Substitutions in a minibinder against a DUF7508 domain-containing protein

The target is a DUF7508 domain-containing protein: MPLQKPWRDLERGTLSSVPDRPGIYELGDGSGTVQSVGHGVLRDEVKTALAYGDAESVRWEETHTLEQAESLADEHRERLE

The starting binder: SMSKVEYIFAFLDEMFFEILDNFGGDEGEAYEQIVNAKKAGDDEGFLKLAKKLAEKLKKIDNEKMKEIAEEIEELLNQ

Computed backbone of the complex, before any changes:
């Protein structure tokens, strides 16, 4: 199941809303289609997506630990297949 | 107290928007690799990648990028 969070434009201004905390994220092409799923410290990951790649949108869900985020990301990634 | 890796990453985080305005494909990929090394706890890999990023930034015809690169190199030498 995709994240139950609204899509945000992947742009500089969005970083102020992204927590400096563990989480799962999805990158999209701007159409509502999930392009990829990842995990990490969310602010670091969104910065990476701004710096490299072709994603147009992002959404995320904070977790308590990186291990929780990794498990969720693996589960969500399997569903994209 | 913060490690060398943590000091360098905090500096890159502070300068992110300055660097982002000058990122090309190679520099963006280098930043991704740095974040991944930090996430993996690969301190040696992180430091090598940070040095590589500093070298790339020095080649950009922009005084601020050269200043950022010099600061990264100073932190690497501590």
């Amino acid at each position: 199941m995709p994240l139950q969070k609204p899509w945000r434009d992947l742009e500089r201004g969005t970083l102020s809303s992204v927590p400096d905390r563990p989480g799962i994220y999805e990158l999209g092409d701007g159409s509502g289609t999930v392009q990829s799923v990842g995990h990490g410290v969310l602010r670091d990951e969104v910065k990476t997506a701004l710096a490299y790649g072709d994603a147009e949108s992002v959404r995320w869900e904070e977790t308590h630990t990186l291990e929780q985020a990794e498990s969720l990301a693996d589960e969500h990634r399997e569903r994209l297949e | 107290s913060m490690s060398k890796v943590e000091y360098i990453f905090a500096f890159l985080d502070e300068m992110f928007f300055e660097i982002l305005d000058n990122f090309g494909g190679d520099e963006g990929e280098a930043y991704e690799q740095i974040v991944n090394a930090k996430k993996a706890g690969d301190d040696e890999g992180f430091l090598k990648l940070a040095k590589k990023l500093a070298e790339k930034l020095k080649k950009i015809d922009n005084e601020k990028m050269k200043e950022i690169a010099e600061e990264i190199e100073e932190l690497l030498n501590q």

Every structure and binding outcome described here is predicted by computation, not measured.

1. The starting design is our first parent, the best design so far, against which a variant is judged. This variant has tyrosine in place of Phe16, which rests against target Leu15, Lys47 and Leu50, and proline in place of Glu29, which touches target Tyr52. The pair seems to hurt predicted binding badly. No reliable complex emerges. A buried hydroxyl or a proline in the binder's second helix could each be responsible.

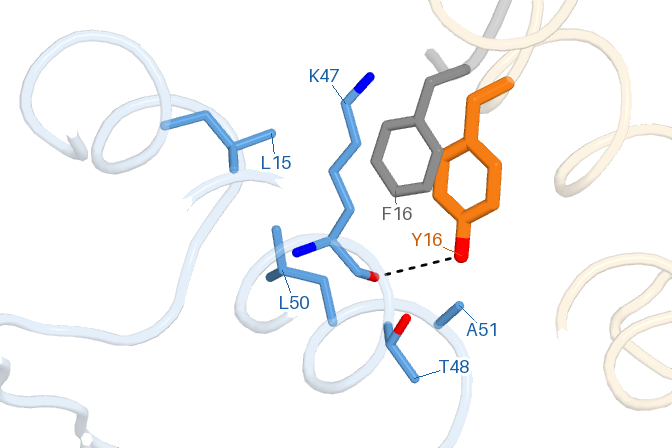
Tyrosine in place of Phe16, with the old side chain gray, the new one orange, and target Leu15, Lys47, Thr48, Leu50 and Ala51 blue. Dashes in these pictures mark polar contacts in a single prediction; the text counts only contacts that most of the models share.

2. Next comes glutamine in place of Phe16, with leucine in place of Lys39, which forms a salt bridge with target Glu45 and a hydrogen bond to the backbone of target His39. The bottom line is much poorer predicted binding. The binder cannot be placed with confidence. Polar glutamine may suit the nonpolar patch poorly, but the two substitutions cannot be separated here.

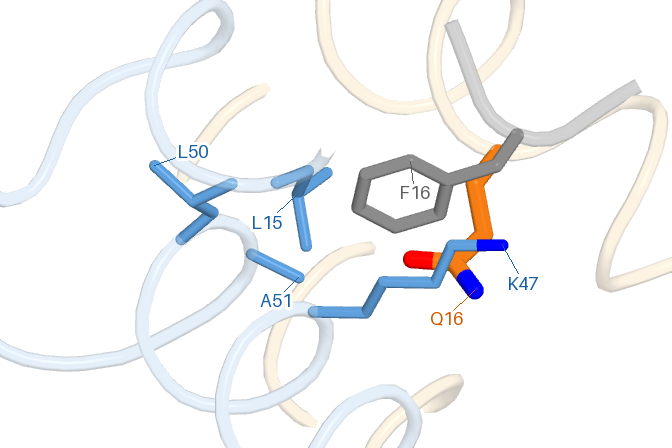
Glutamine in place of Phe16, overlaid on the parent's pose beside target Leu15, Lys47, Leu50 and Ala51.

3. Now take isoleucine in place of Phe16 and lysine in place of Leu20, which lies against target Ala51. Together they probably impair binding severely, according to the prediction. The docking is uncertain. Branched isoleucine may fail to fill the space of a flat ring, and lysine brings charge to a nonpolar contact.

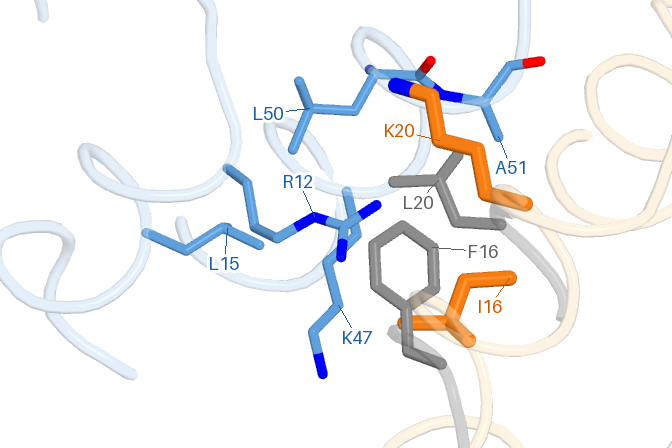
Lysine in place of Leu20 and isoleucine in place of Phe16, overlaid on the parent's pose near target Arg12, Leu15, Lys47, Leu50 and Ala51.

4. This variant has arginine in place of Glu32, a second-helix residue lying against target Thr48 and Tyr52. The substitution seems to help predicted binding, and the variant becomes the parent. Arginine keeps the same partners, while binder Tyr31 loses its contact with target Ala51. The contacts do not explain the gain.

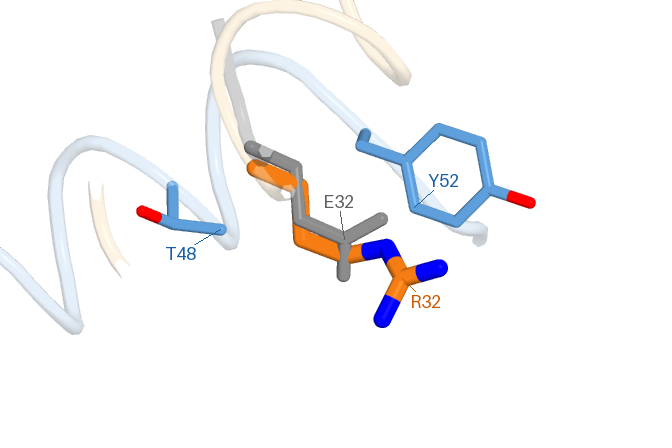
Arginine in place of Glu32, beside target Thr48 and Tyr52.

5. Here we have tryptophan in place of Phe17, serine in place of Gly28 and tyrosine in place of Arg32. On the target, the old phenylalanine touches Arg12 and Leu15, the glycine grazes Ala51 and Tyr52, and the arginine meets Thr48 and Tyr52. The net result is far poorer predicted binding. Tryptophan additionally reaches target Leu50, serine hydrogen-bonds to the backbone of target Ala51, and tyrosine keeps arginine's partners. Binder Tyr31 trades target Lys47 and Thr48 for Ala51. The added bulk may shift the fit, so new contacts need not mean a better interface.

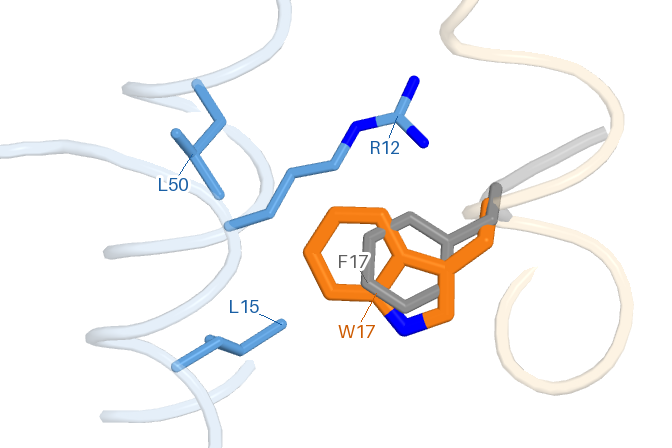
Tryptophan in place of Phe17, beside target Arg12, Leu15 and Leu50.

6. Consider methionine in place of Leu20, which in this parent touches target Arg12 and Ala51, with valine in place of Glu29, a neighbour of target Tyr52. The computation says these probably impair binding greatly. Methionine meets target Leu50 instead, valine stays on Tyr52, and binder Val35 gains target Thr48. The cost may lie in losing leucine's fit or in valine's low preference for helices.

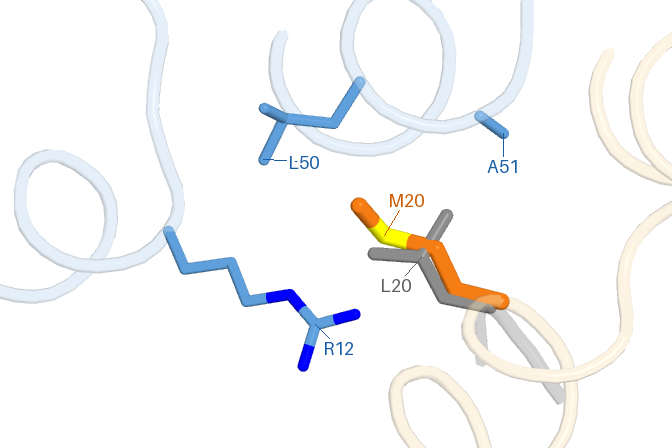
Methionine in place of Leu20, with target Arg12, Leu50 and Ala51.

7. The sole substitution is glutamine in place of Phe17, the first-helix ring against target Arg12 and Leu15. It appears to hurt predicted binding severely, and no dependable arrangement of the chains is found. Because the change stands alone, we can infer that this site wants a nonpolar surface, a ring, or both.

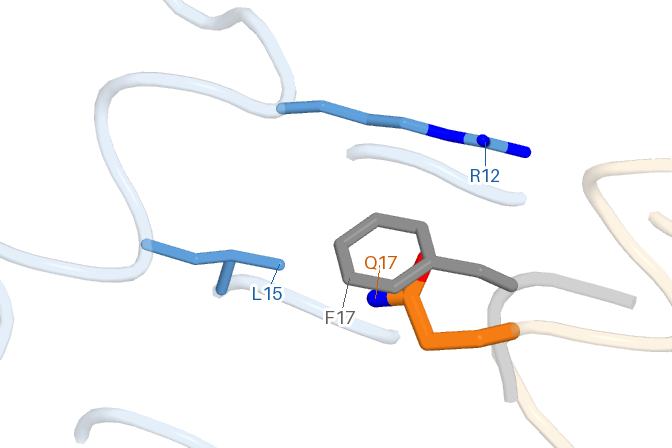
Glutamine in place of Phe17, near target Arg12 and Leu15.

8. At the same contact with target Arg12 and Leu15, we now have leucine in place of Phe17. The outcome is much weaker predicted binding, again without a trustworthy complex. Hydrophobicity alone seems insufficient. A flat aromatic face may lie along an arginine side chain in a way that the smaller, branched leucine cannot.

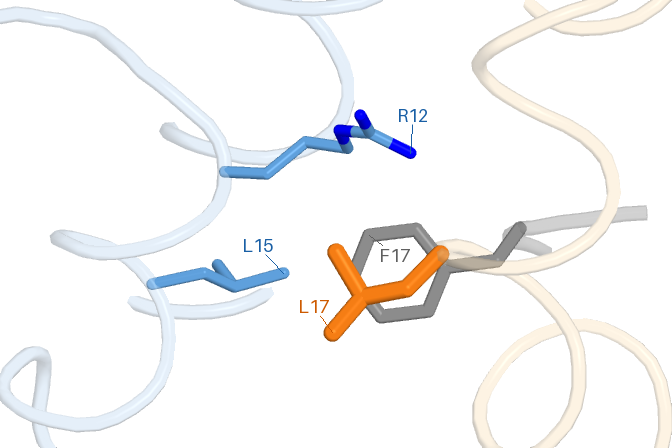
Leucine in place of Phe17, near target Arg12 and Leu15.

9. This variant puts aspartate in place of Leu20, the first-helix contact with target Arg12 and Ala51. By prediction, it probably weakens binding a great deal. Aspartate forms a salt bridge with target Arg12 but gives up leucine's packing. The ion pair presumably cannot repay the lost nonpolar contact and the cost of stripping water from a charge.

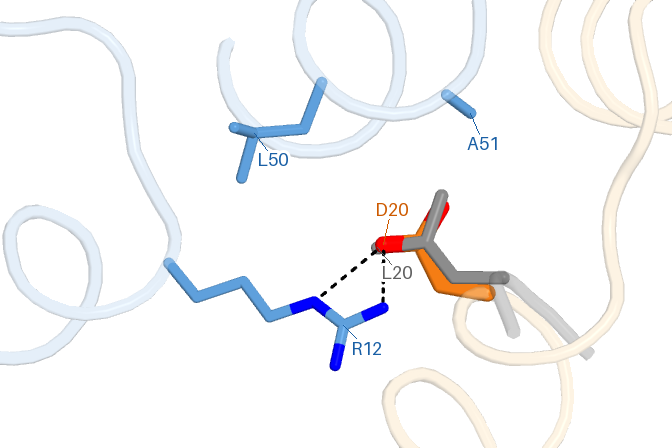
Aspartate in place of Leu20, with target Arg12, Leu50 and Ala51.

10. Earlier in the first helix, we have lysine in place of Tyr7, which has no lasting contact with the target, and tyrosine in place of Phe9, which leans on target Asp44. The combination seems very harmful to predicted binding. With no reliable bound structure to inspect, this variant alone cannot tell us which substitution is responsible.

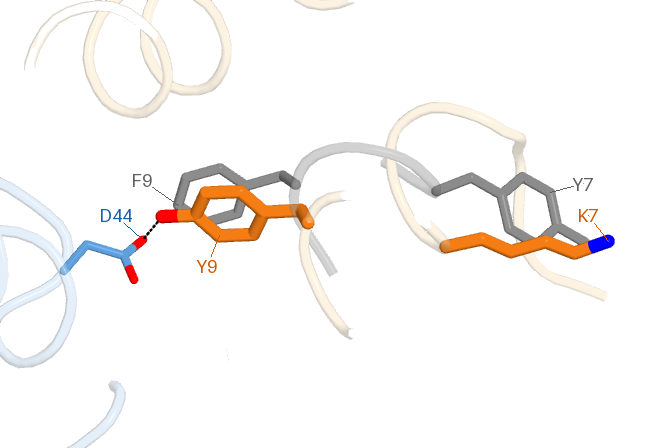
Tyrosine in place of Phe9 and lysine in place of Tyr7, with target Asp44.

11. Now take glycine in place of Phe23, a loop residue touching target Ala51; glutamine in place of Glu29, against target Tyr52; and leucine in place of Lys56, off the interface in the third helix. The bottom line is improved predicted binding, and all three pass into the new parent. Glutamine stays on target Tyr52, while neither the glycine nor the new leucine holds a target contact. Binder Phe16 gains target Ala51 and binder Val35 gains target Thr48, though binder Leu20 leaves target Arg12. A more flexible loop may let the helices settle, but no single substitution can be credited.

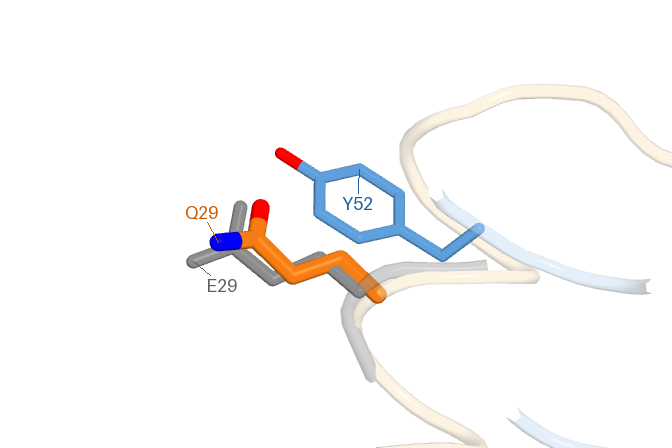
Glutamine in place of Glu29, beside target Tyr52.

12. This variant has methionine in place of Ile19, a first-helix residue with no regular target partner, and glutamate in place of Arg32, restoring the starting residue against target Thr48 and Tyr52. The pair probably improves binding, as computed, and the variant becomes the parent. Glutamate keeps those partners and methionine stays off the target. Binder Gln29 gains a hydrogen bond to target Tyr52, while binder Tyr31 loses target Lys47. Since arginine was favored earlier, either the preference at position 32 depends on its surroundings or methionine supplies the gain indirectly.

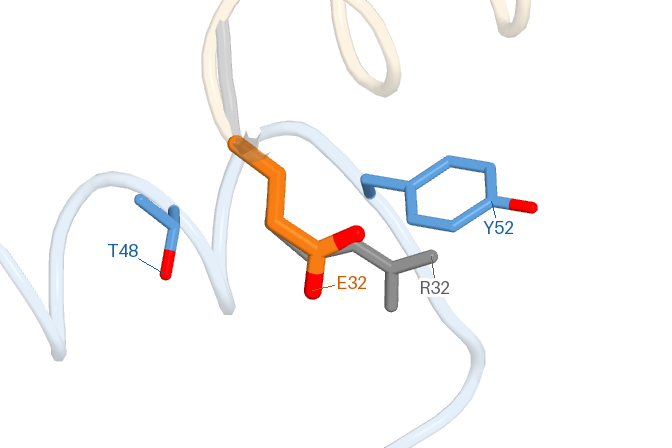
Glutamate in place of Arg32, beside target Thr48 and Tyr52.

13. Here leucine in place of Lys39 stands alone, changing the second-helix residue that bonds to target Glu45 and the His39 backbone. It seems to matter little for predicted binding, and the parent is kept. Leucine lies against target His39, Gly40 and Leu66, and binder Tyr31 regains target Lys47. New packing may offset the lost polar bonds. This also points to position 16 as the likelier problem in variant 2, although the parent differs.

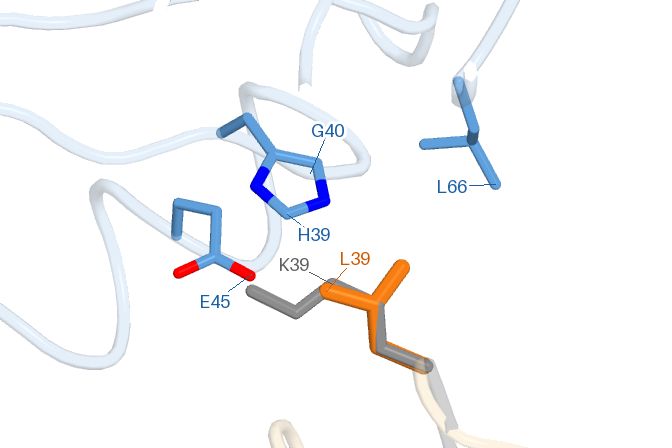
Leucine in place of Lys39, with target His39, Gly40, Glu45 and Leu66.

14. Next is glutamate in place of Asp13, which forms a salt bridge from the first helix to target Lys47 while sitting near the like charge of target Asp44. The result is far poorer predicted binding, with no convincing docked structure. The charge is unchanged, so length is the likely issue: an extra methylene could misalign the salt bridge or bring the acids closer.

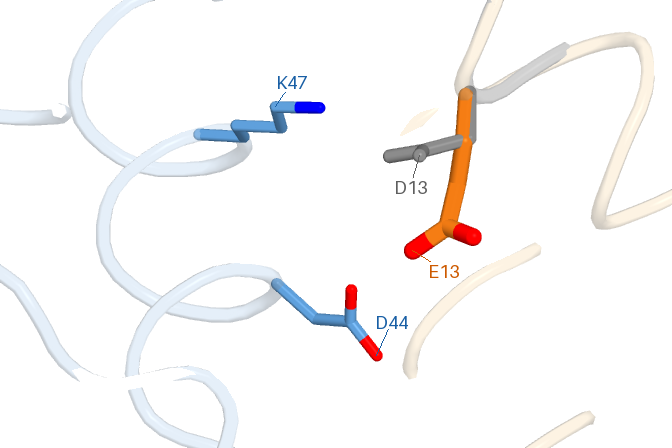
Glutamate in place of Asp13, overlaid on the parent's pose beside target Asp44 and Lys47.

15. This variant combines arginine in place of Phe17, asparagine in place of Asp21 and aspartate in place of Glu32. On the target, the old residues respectively touch Arg12 and Leu15, form a salt bridge with Arg12, and meet Thr48 and Tyr52. The set probably impairs binding heavily, by computation. Its placement is unresolved, but adding a positive charge and removing a negative one beside target Arg12 plausibly causes repulsion.

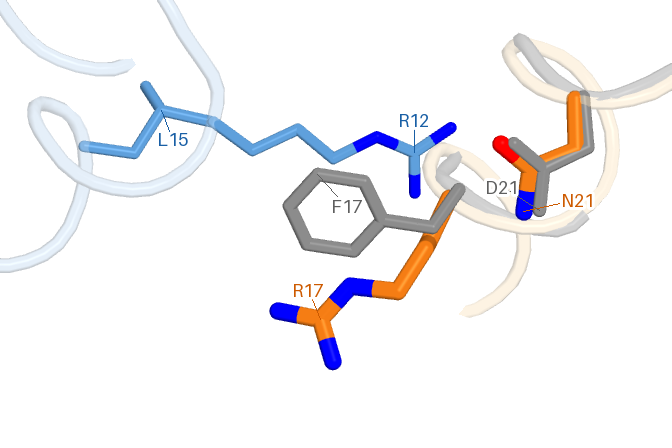
Arginine in place of Phe17 and asparagine in place of Asp21, overlaid on the parent's pose near target Arg12 and Leu15.

16. Consider tryptophan in place of Phe16, now against target Lys47 and Ala51; tyrosine in place of Glu32, against target Thr48 and Tyr52; and threonine in place of Val35, also against Thr48. These seem to damage predicted binding greatly, and no credible complex results. Larger rings may crowd the target helix, while threonine adds polarity to a packing contact.

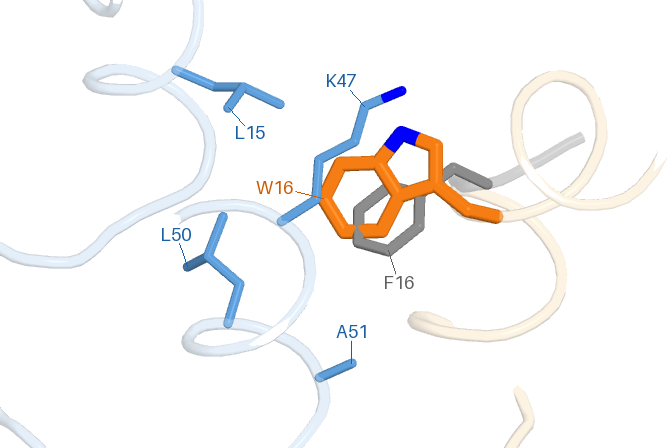
Tryptophan in place of Phe16, with target Leu15, Lys47, Leu50 and Ala51.

17. Now lysine in place of Tyr7 appears alone, at a position without a consistent target contact. On balance, predicted binding is about the same, and the parent stays. Lysine also remains off the interface. The loss in variant 10 therefore more likely comes from the hydroxyl added at binder position 9, allowing for the different parent.

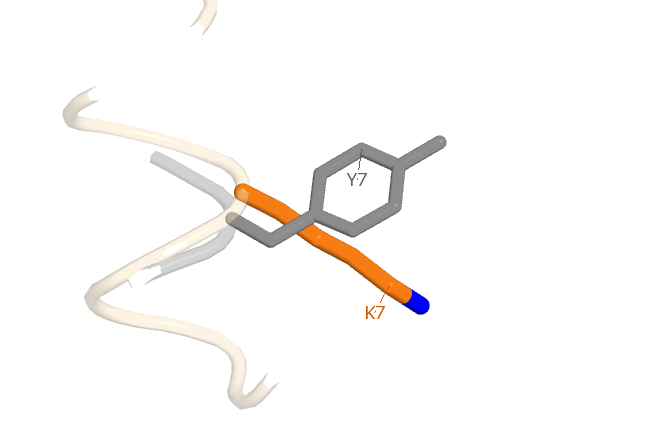
Lysine in place of Tyr7, with no target residue near enough to show.

18. This variant pairs leucine in place of Phe17, against target Arg12 and Leu15, with asparagine in place of Gln29, which touches and hydrogen-bonds to target Tyr52. The prediction is that they probably impair binding. Leucine keeps target Arg12 but loses Leu15, and asparagine touches target Tyr52 without the hydrogen bond. Binder Tyr31 regains target Lys47. Both new side chains may simply be too short.

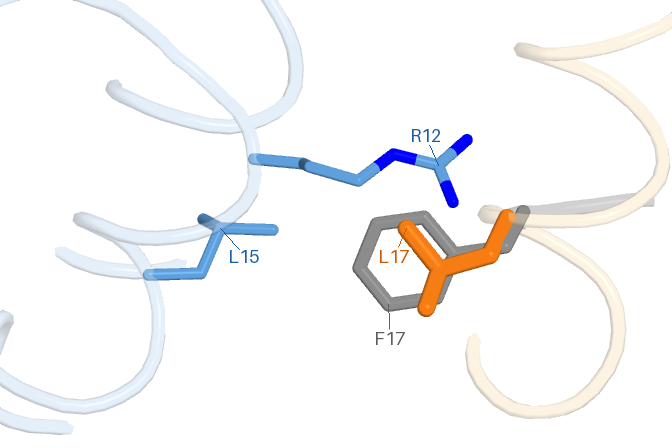
Leucine in place of Phe17, beside target Arg12 and Leu15.

19. Here we have aspartate in place of Phe16, against target Lys47 and Ala51, and valine in place of Gln29, the hydrogen-bond partner of target Tyr52. The pair seems to hurt predicted binding severely, leaving the bound geometry uncertain. Aspartate presumably cannot replace the ring's packing even with a target lysine nearby, and valine's side chain cannot form a hydrogen bond.

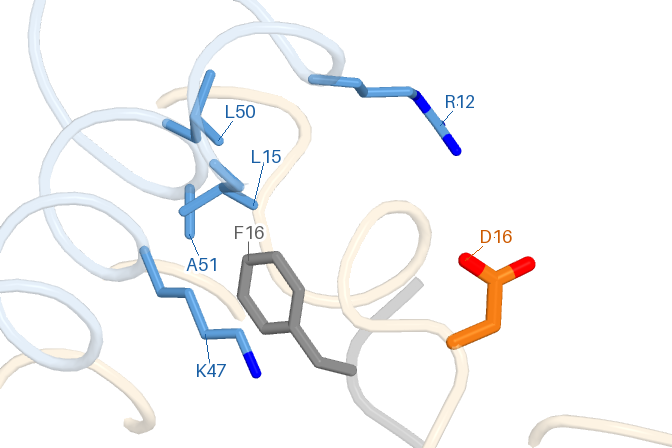
Aspartate in place of Phe16, overlaid on the parent's pose near target Arg12, Leu15, Lys47, Leu50 and Ala51.

The best design of the series is variant 12: SMSKVEYIFAFLDEMFFEMLDNGGGDEGQAYEQIVNAKKAGDDEGFLKLAKKLAELLKKIDNEKMKEIAEEIEELLNQ

Relative to the start, it carries methionine in place of Ile19, glycine in place of Phe23, glutamine in place of Glu29 and leucine in place of Lys56. Its interface is modelled with confidence, and its predicted binding is far better than that of the start.

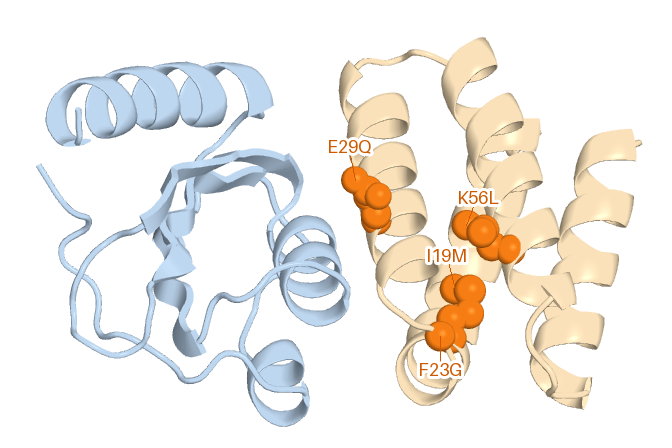
The final complex, with the target pale blue, the binder pale orange and the side chains that differ from the start as orange spheres.

For this target, the predictions favor a first helix with phenylalanine at position 9 against target Asp44, at 16 against target Lys47 and Ala51, and at 17 against target Arg12 and Leu15. Of these, position 17 has the most direct evidence, since the others change only in combination. The same helix favors leucine at 20 against target Ala51 and the short aspartate at 13 paired with target Lys47. It also retains aspartate at 21, paired with target Arg12.

On the second helix, the favored design has glutamine at 29, long enough to hydrogen-bond to target Tyr52, with binder Tyr31, Glu32 and Val35 gathered around target Thr48. There is some freedom: position 32 takes glutamate or arginine depending on context, 39 takes lysine or leucine, and 7, off the interface, takes tyrosine or lysine.

The predictions argue against resizing the three interface phenylalanines or making them polar, putting charge at position 20, and lengthening the acid at 13. They do not reward a new salt bridge or hydrogen bond in the variants where existing packing at position 20 is removed or the interface takes on bulkier rings.